Recognition of a Xanthomonadales Hpt domain by a nanobody

The target is an Hpt domain-containing protein from a Xanthomonadales bacterium.

Target sequence: MSTDQALLELYFESLANRRGELQRGWDELRTGVGDEATVQRIKNHLHQLAGSAGAYGFAGLGDAARTLELVCADWLGAESAARDDVDRFSRRSQGDFDELDYQLEFVLQRAASA

Starting nanobody, numbered sequentially rather than by an antibody scheme: QVQLVESGGGLAKPGGSLRLSCVATGTISRIEFMGWYRQAPGKDRELVAEIMSVGITRYADSVKGRFTISRDDAKNAVYLQMSDLKSEDTAVYYCNITILGSRRGRQRPYDYWGQGTRVTVSS

Here is the predicted structure of the unmutated complex.
Amino acid sequence: MSTDQALLELYFESLANRRGELQRGWDELRTGVGDEATVQRIKNHLHQLAGSAGAYGFAGLGDAARTLELVCADWLGAESAARDDVDRFSRRSQGDFDELDYQLEFVLQRAASA
Amino acid sequence: QVQLVESGGGLAKPGGSLRLSCVATGTISRIEFMGWYRQAPGKDRELVAEIMSVGITRYADSVKGRFTISRDDAKNAVYLQMSDLKSEDTAVYYCNITILGSRRGRQRPYDYWGQGTRVTVSS
Repeated sequence: MSTDQALLELYFESLANRRGELQRGWDELRTGVGDEATVQRIKNHLHQLAGSAGAYGFAGLGDAARTLELVCADWLGAESAARDDVDRFSRRSQGDFDELDYQLEFVLQRAASA
Repeated sequence: QVQLVESGGGLAKPGGSLRLSCVATGTISRIEFMGWYRQAPGKDRELVAEIMSVGITRYADSVKGRFTISRDDAKNAVYLQMSDLKSEDTAVYYCNITILGSRRGRQRPYDYWGQGTRVTVSS
């Protein structure tokens, strides 16, 4: 296995782990268990994902991560009185999360084909 | 729409070489993955080699050191140089290209497949 292939395989493993963290965090928002710290944790994962996906040529994944990152940043930056509850936030942002998860699934399914 | 044209298959003797080519035609935007899969009779289709837009390659263990994948983005083409061929390399080889398409304002990957080119290695 070449060094580049080995690094790519490690990146795929990190993507799988990050997908799990994102799904868990999003579930916390959907059930109303999460809070501002939950949204910040999700945003941090998205920031790192958006920053790394381009290095591997996954432009669709990077775009989806950036889109949801900005949605999270907008919620985190709003005045407390103007913020939705986290479960309402997750419902109105579900389409962006679904797109991110679709992109992750596509890349991870491809990783498994070798 | 995108069409893939494969060429370069045929008959080879053990230890011989072949070079497979695949050219994508049509409305081509950004290509993320290009690769070759193969399917022997009675077996599942398997990855042989793939090359990403950033130049990173992956190979099946059974072909490492014998096969080399490359791409030419100016021609929207992918190539598989096959050397030291063995009878177990006998299969139909399929070109696969993943192209980003715009759908509802988003960039989504779509897979395109060639119709296959037969490689037969026999003594």

All structures and outcomes described here are computed, so every effect on binding is a prediction and none is a measurement.

The first round mutates P to F at position 109 in the binder's CDR3, and the variant scores above the starting design. Proline packs only against target F106, whereas phenylalanine also reaches Y102 and Q103 and forms a backbone hydrogen bond to Y102. Binder F33 gains contact with F106, while binder Q107 and D111 each lose a contact. A broad ring and a freed backbone amide probably suit this aromatic stretch of helix. The variant becomes the incumbent, the design on which further mutations are made.

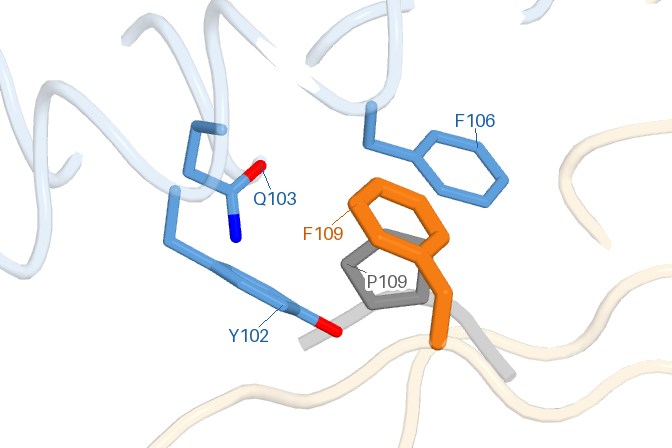
P to F at position 109 beside target Y102, Q103 and F106, with the old side chain gray, the new one orange and target residues blue. In every panel, a dashed line is a polar contact in that particular model; the text follows the consensus of the predictions, so the two can differ.

L to Y at position 100, also in CDR3, scores below the incumbent. Leucine only grazes target G60 and Q103; tyrosine rests on G60 and hydrogen bonds to Q103, but binder R106 stops packing against target E99. The larger residue may disturb the loop by more than its new contacts repay.

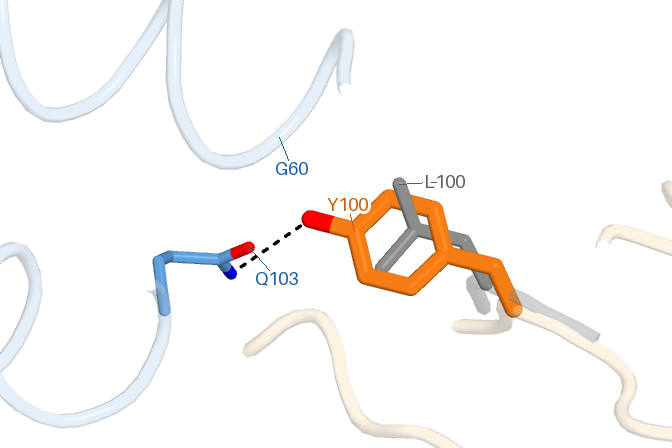
L to Y at position 100, with target G60 and Q103.

With R to H at CDR3 position 106, the design scores level with the incumbent. Both side chains lie against target E99, and a hydrogen bond replaces the salt bridge. A polar partner seems to be enough here, but with no gain, arginine stays.

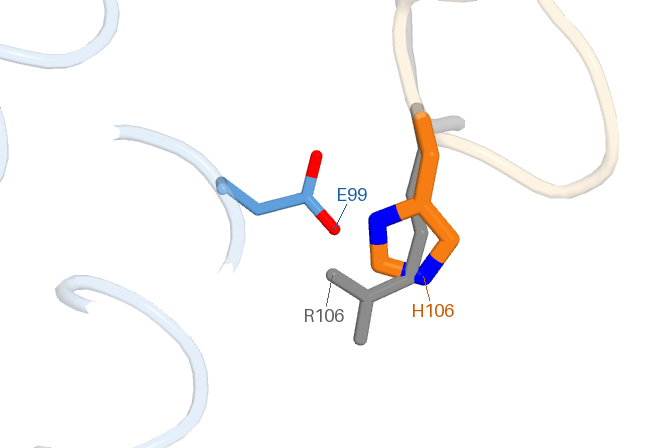
R to H at position 106, with target E99.

The next round changes M to L at position 52 in CDR2 and scores above the incumbent. Methionine touches target L8, Y56 and F58. Leucine keeps only L8 and F58, and binder R58 also loses its contact with L8. The contacts do not explain the gain, though a less flexible side chain may fit this hydrophobic patch at lower cost. L52 is carried forward.

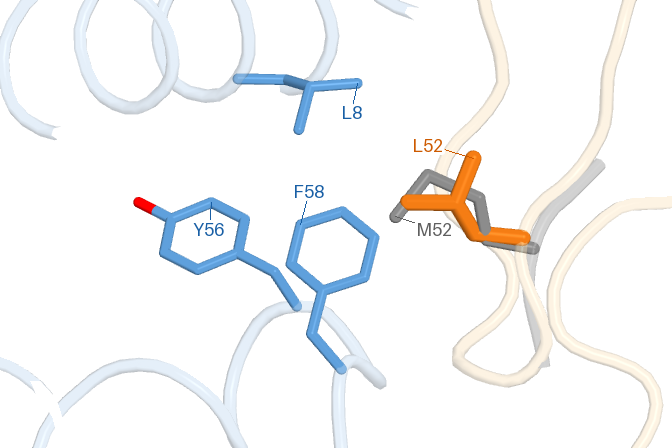
M to L at position 52, with target L8, Y56 and F58.

Mutating L to F at position 52 gives a design that scores below the incumbent. The ring meets the same target residues, L8 and F58. Its extra bulk finds no new partner, which suggests that shape matters here as well as hydrophobicity.

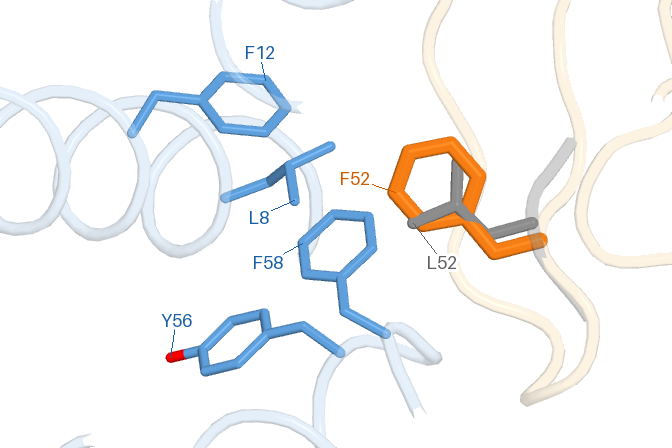
L to F at position 52, with target L8, F12, Y56 and F58.

F to Y at position 109 scores about the same as the incumbent. Tyrosine preserves the backbone bond to target Y102 and the packing on Y102 and F106, and it now hydrogen bonds to Q103. Binder E32 and Q107 also gain hydrogen bonds, to no net benefit. The ring appears to be what counts, and F109 remains.

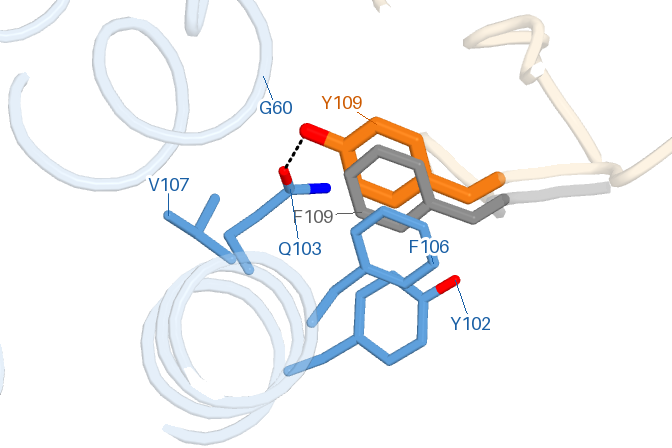
F to Y at position 109, with target G60, Y102, Q103, F106 and V107.

One round combines R to Q at CDR2 position 58 with F to A at position 109, and it scores far below the incumbent. Binder R58 ordinarily packs on target Q5 and F12, forms a salt bridge with E9, and hydrogen bonds to the backbone of R110 and A111. With both this arginine and the ring at 109 gone, the nanobody cannot be placed reliably on the target. Neither mutation can be blamed alone.

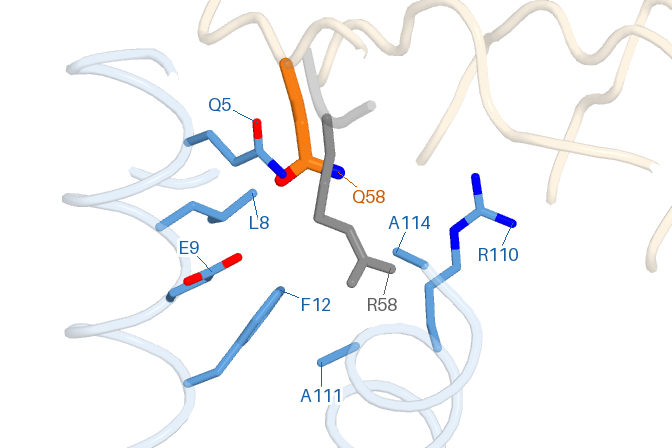
R to Q at position 58, with target Q5, L8, E9, F12, R110, A111 and A114.

V to I at position 54 in CDR2 scores below the incumbent. Either residue packs against target Y56 and G57, but in the mutant, binder I56 loses its contact with Y56. The added carbon may displace that neighbor.

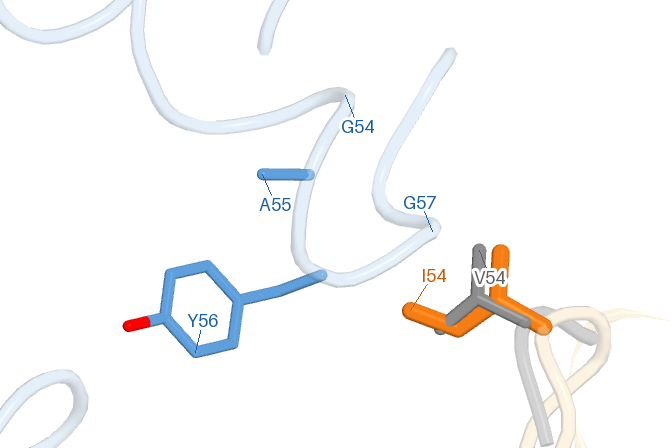
V to I at position 54, with target G54, A55, Y56 and G57.

Together, L to W at position 52 and I to H at position 56 score far below the incumbent. Tryptophan adds target F12 to L8 and F58, while histidine keeps L8 but trades D4 and Y56 for Q5. Binder R58 and Y59 lose their hold on target Q5, and binder N96 loses its hydrogen bond to target R110. Crowding and added polarity in CDR2 may both contribute.

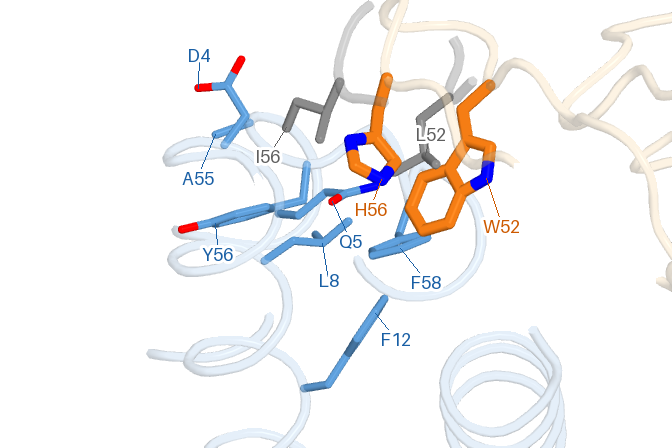
L to W at position 52 and I to H at position 56, with target D4, Q5, L8, F12, A55, Y56 and F58.

Another CDR2 pair, V to N at position 54 and T to N at position 57, scores far below the incumbent. N54 retains valine's packing on target Y56 and G57 and adds a hydrogen bond to the A55 backbone. Position 57 stays at the fringe near target Q5, and binder K64 picks up target M1. These contacts do not account for the drop, though partly burying a polar amide could be costly.

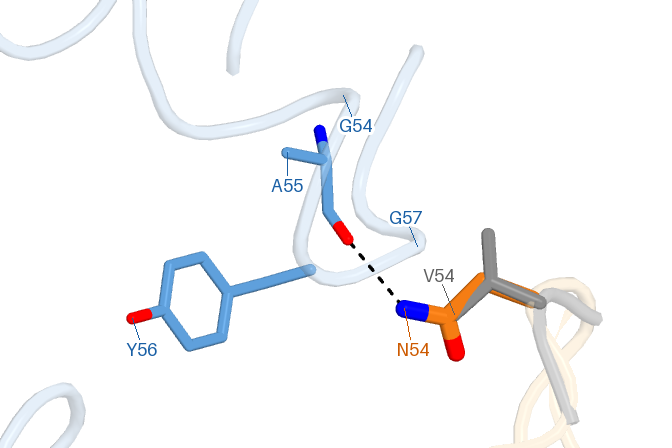
V to N at position 54, with target G54, A55, Y56 and G57.

E to D at position 50 with I to F at position 56, both in CDR2, scores on a par with the incumbent. The shorter acid maintains the salt bridge to target R110, and phenylalanine adds target L7 to D4, L8 and Y56. Binder R58 regains L8 but lies close to the like charge of R110. Gains and losses may cancel, and neither mutation is kept.

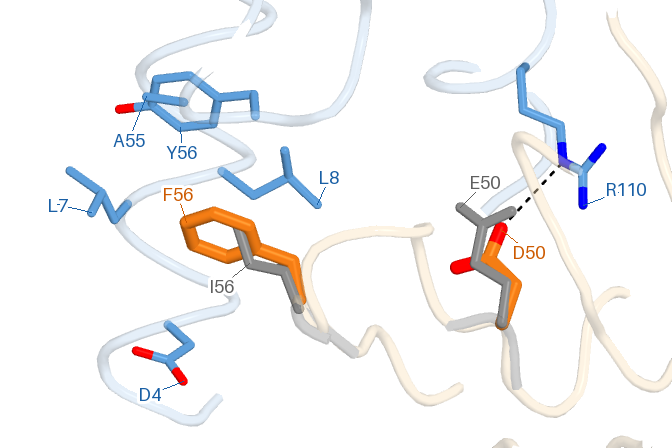
E to D at position 50 and I to F at position 56, with target D4, L7, L8, A55, Y56 and R110.

When the mutation is F to V at position 109, the design scores below the incumbent. The backbone bond to target Y102 survives, and binder E32 gains one to the target A59 backbone, but valine packs only on F106. Since tyrosine is tolerated here, the likely deficit is a ring wide enough to cover Y102 as well.

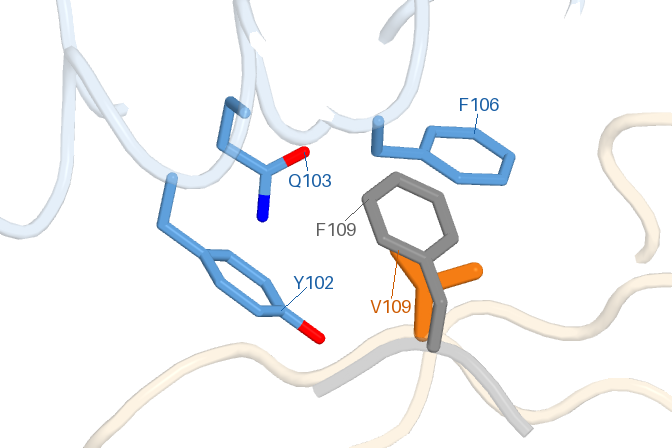
F to V at position 109, with target Y102, Q103 and F106.

The round pairing E to Q at CDR1 position 32 with D to E at CDR3 position 111 scores above the incumbent. E32 merely brushes target residues G57 to G60, whereas glutamine, whose amide can donate a hydrogen bond, engages the G57 backbone. E111 keeps the salt bridge to target R110 and, being longer, also reaches F106. Either mutation or both may be responsible, and both are carried forward.

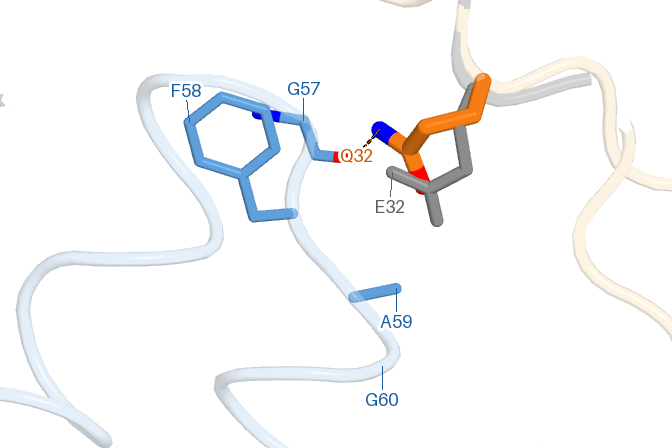
E to Q at position 32, with target G57, F58, A59 and G60.

V to P at position 54 and R to N at position 58 yield a design that scores far below the incumbent. Proline makes no lasting contact where valine met target Y56 and G57. Asparagine hydrogen bonds to target Q5 but gives up F12 and the backbone of R110 and A111. Binder I56 also loses target D4, though binder Q107 gains a backbone bond to target E99. Much of CDR2's grip thus seems to be lost, with the blame undivided.

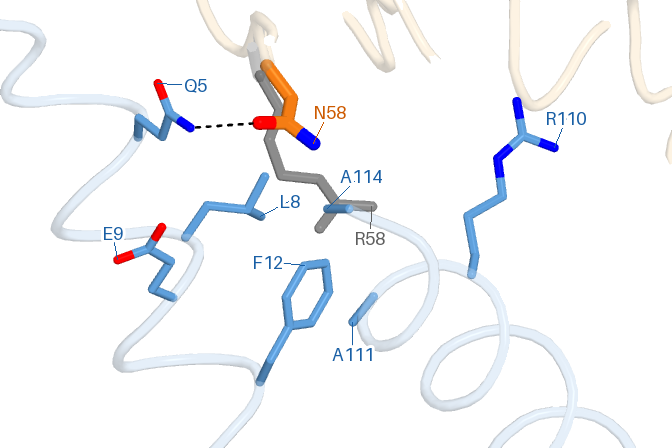
R to N at position 58, with target Q5, L8, E9, F12, R110, A111 and A114.

Changing Q to F at position 107 in CDR3 scores below the incumbent. Glutamine hydrogen bonds to target D63; phenylalanine instead packs on G60 and D63 and makes a backbone bond to E99. A nonpolar ring is probably a poor substitute for a hydrogen bond donor beside a carboxylate.

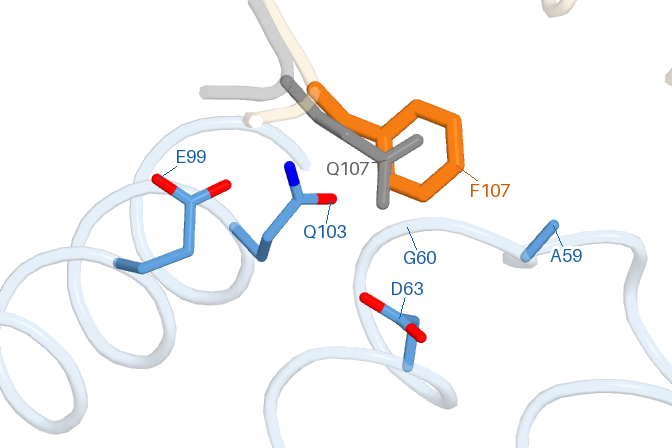
Q to F at position 107, with target A59, G60, D63, E99 and Q103.

T to I at position 57 in CDR2 scores above the incumbent. Both residues only skim target Q5, so the contacts offer no explanation, and the effect may lie within the nanobody itself. I57 is kept.

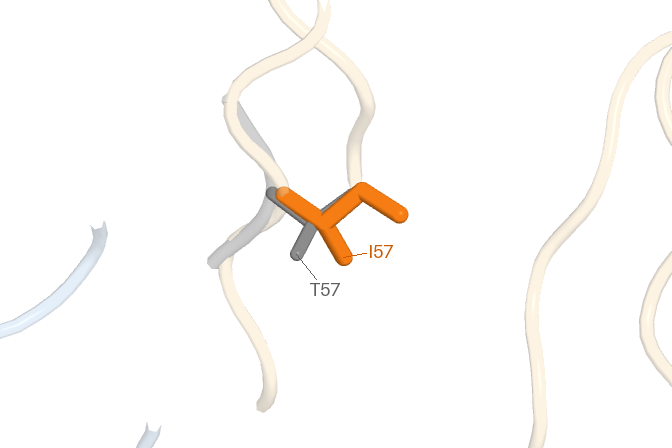
T to I at position 57, with no target residue near enough to be drawn.

R to Y at position 58, combined with Y to T at position 59, scores far below the incumbent. T59 preserves the backbone bond to target Q5. Y58 packs on target Q5 and A114 but forfeits L8, F12, the E9 salt bridge and the backbone bonds to R110 and A111. The lost contacts point to the arginine, although it is never mutated alone.

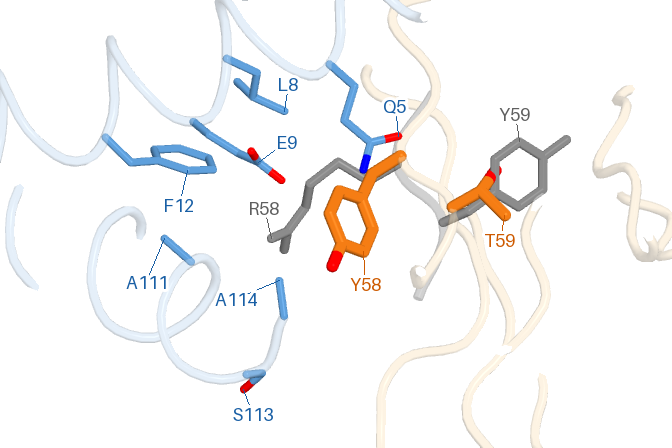
R to Y at position 58 and Y to T at position 59, with target Q5, L8, E9, F12, A111, S113 and A114.

The best design overall carries Q32, L52, I57, F109 and E111. It scores far above the starting nanobody, and its interface is predicted with confidence.

Final sequence: QVQLVESGGGLAKPGGSLRLSCVATGTISRIQFMGWYRQAPGKDRELVAEILSVGIIRYADSVKGRFTISRDDAKNAVYLQMSDLKSEDTAVYYCNITILGSRRGRQRFYEYWGQGTRVTVSS

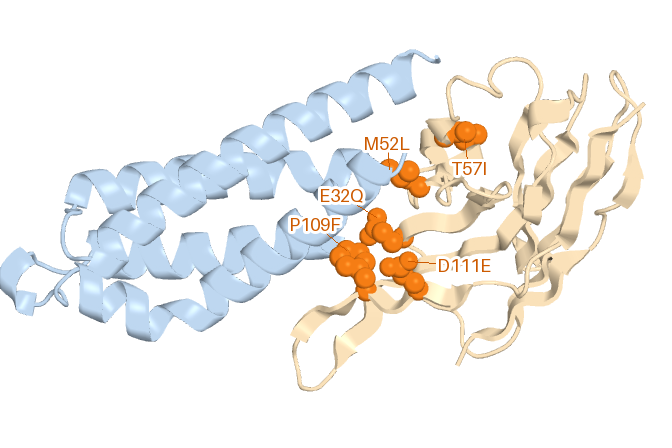
The final complex, with the target pale blue, the binder pale orange and side chains that differ from the start shown as orange spheres.

Against this target, the predictions favor two hydrophobic contact areas supported by polar bonds. At the first, an aromatic ring at binder position 109 covers target Y102 and F106. At the second, compact binder L52 and V54, with a nonpolar residue at 56, fit target L8, Y56, G57 and F58. Binder F33 links the two. Target R110 is met by an acid at binder position 50 and by hydrogen bonds from N96 and T98. Binder R58 reaches both target E9 and the backbone of R110 and A111, and every pair of mutations that removes it scores far below its incumbent.

Around the edges, the predictions favor glutamine at binder position 107 facing target D63, a polar partner at 106 for target E99, isoleucine at 57, and Q32 and E111 as a pair. They disfavor extra bulk at binder positions 52 and 54, aromatic rings at 100 and 107, and a small side chain at 109. Added contacts alone are a poor guide to predicted binding, especially when a neighbor loses its own.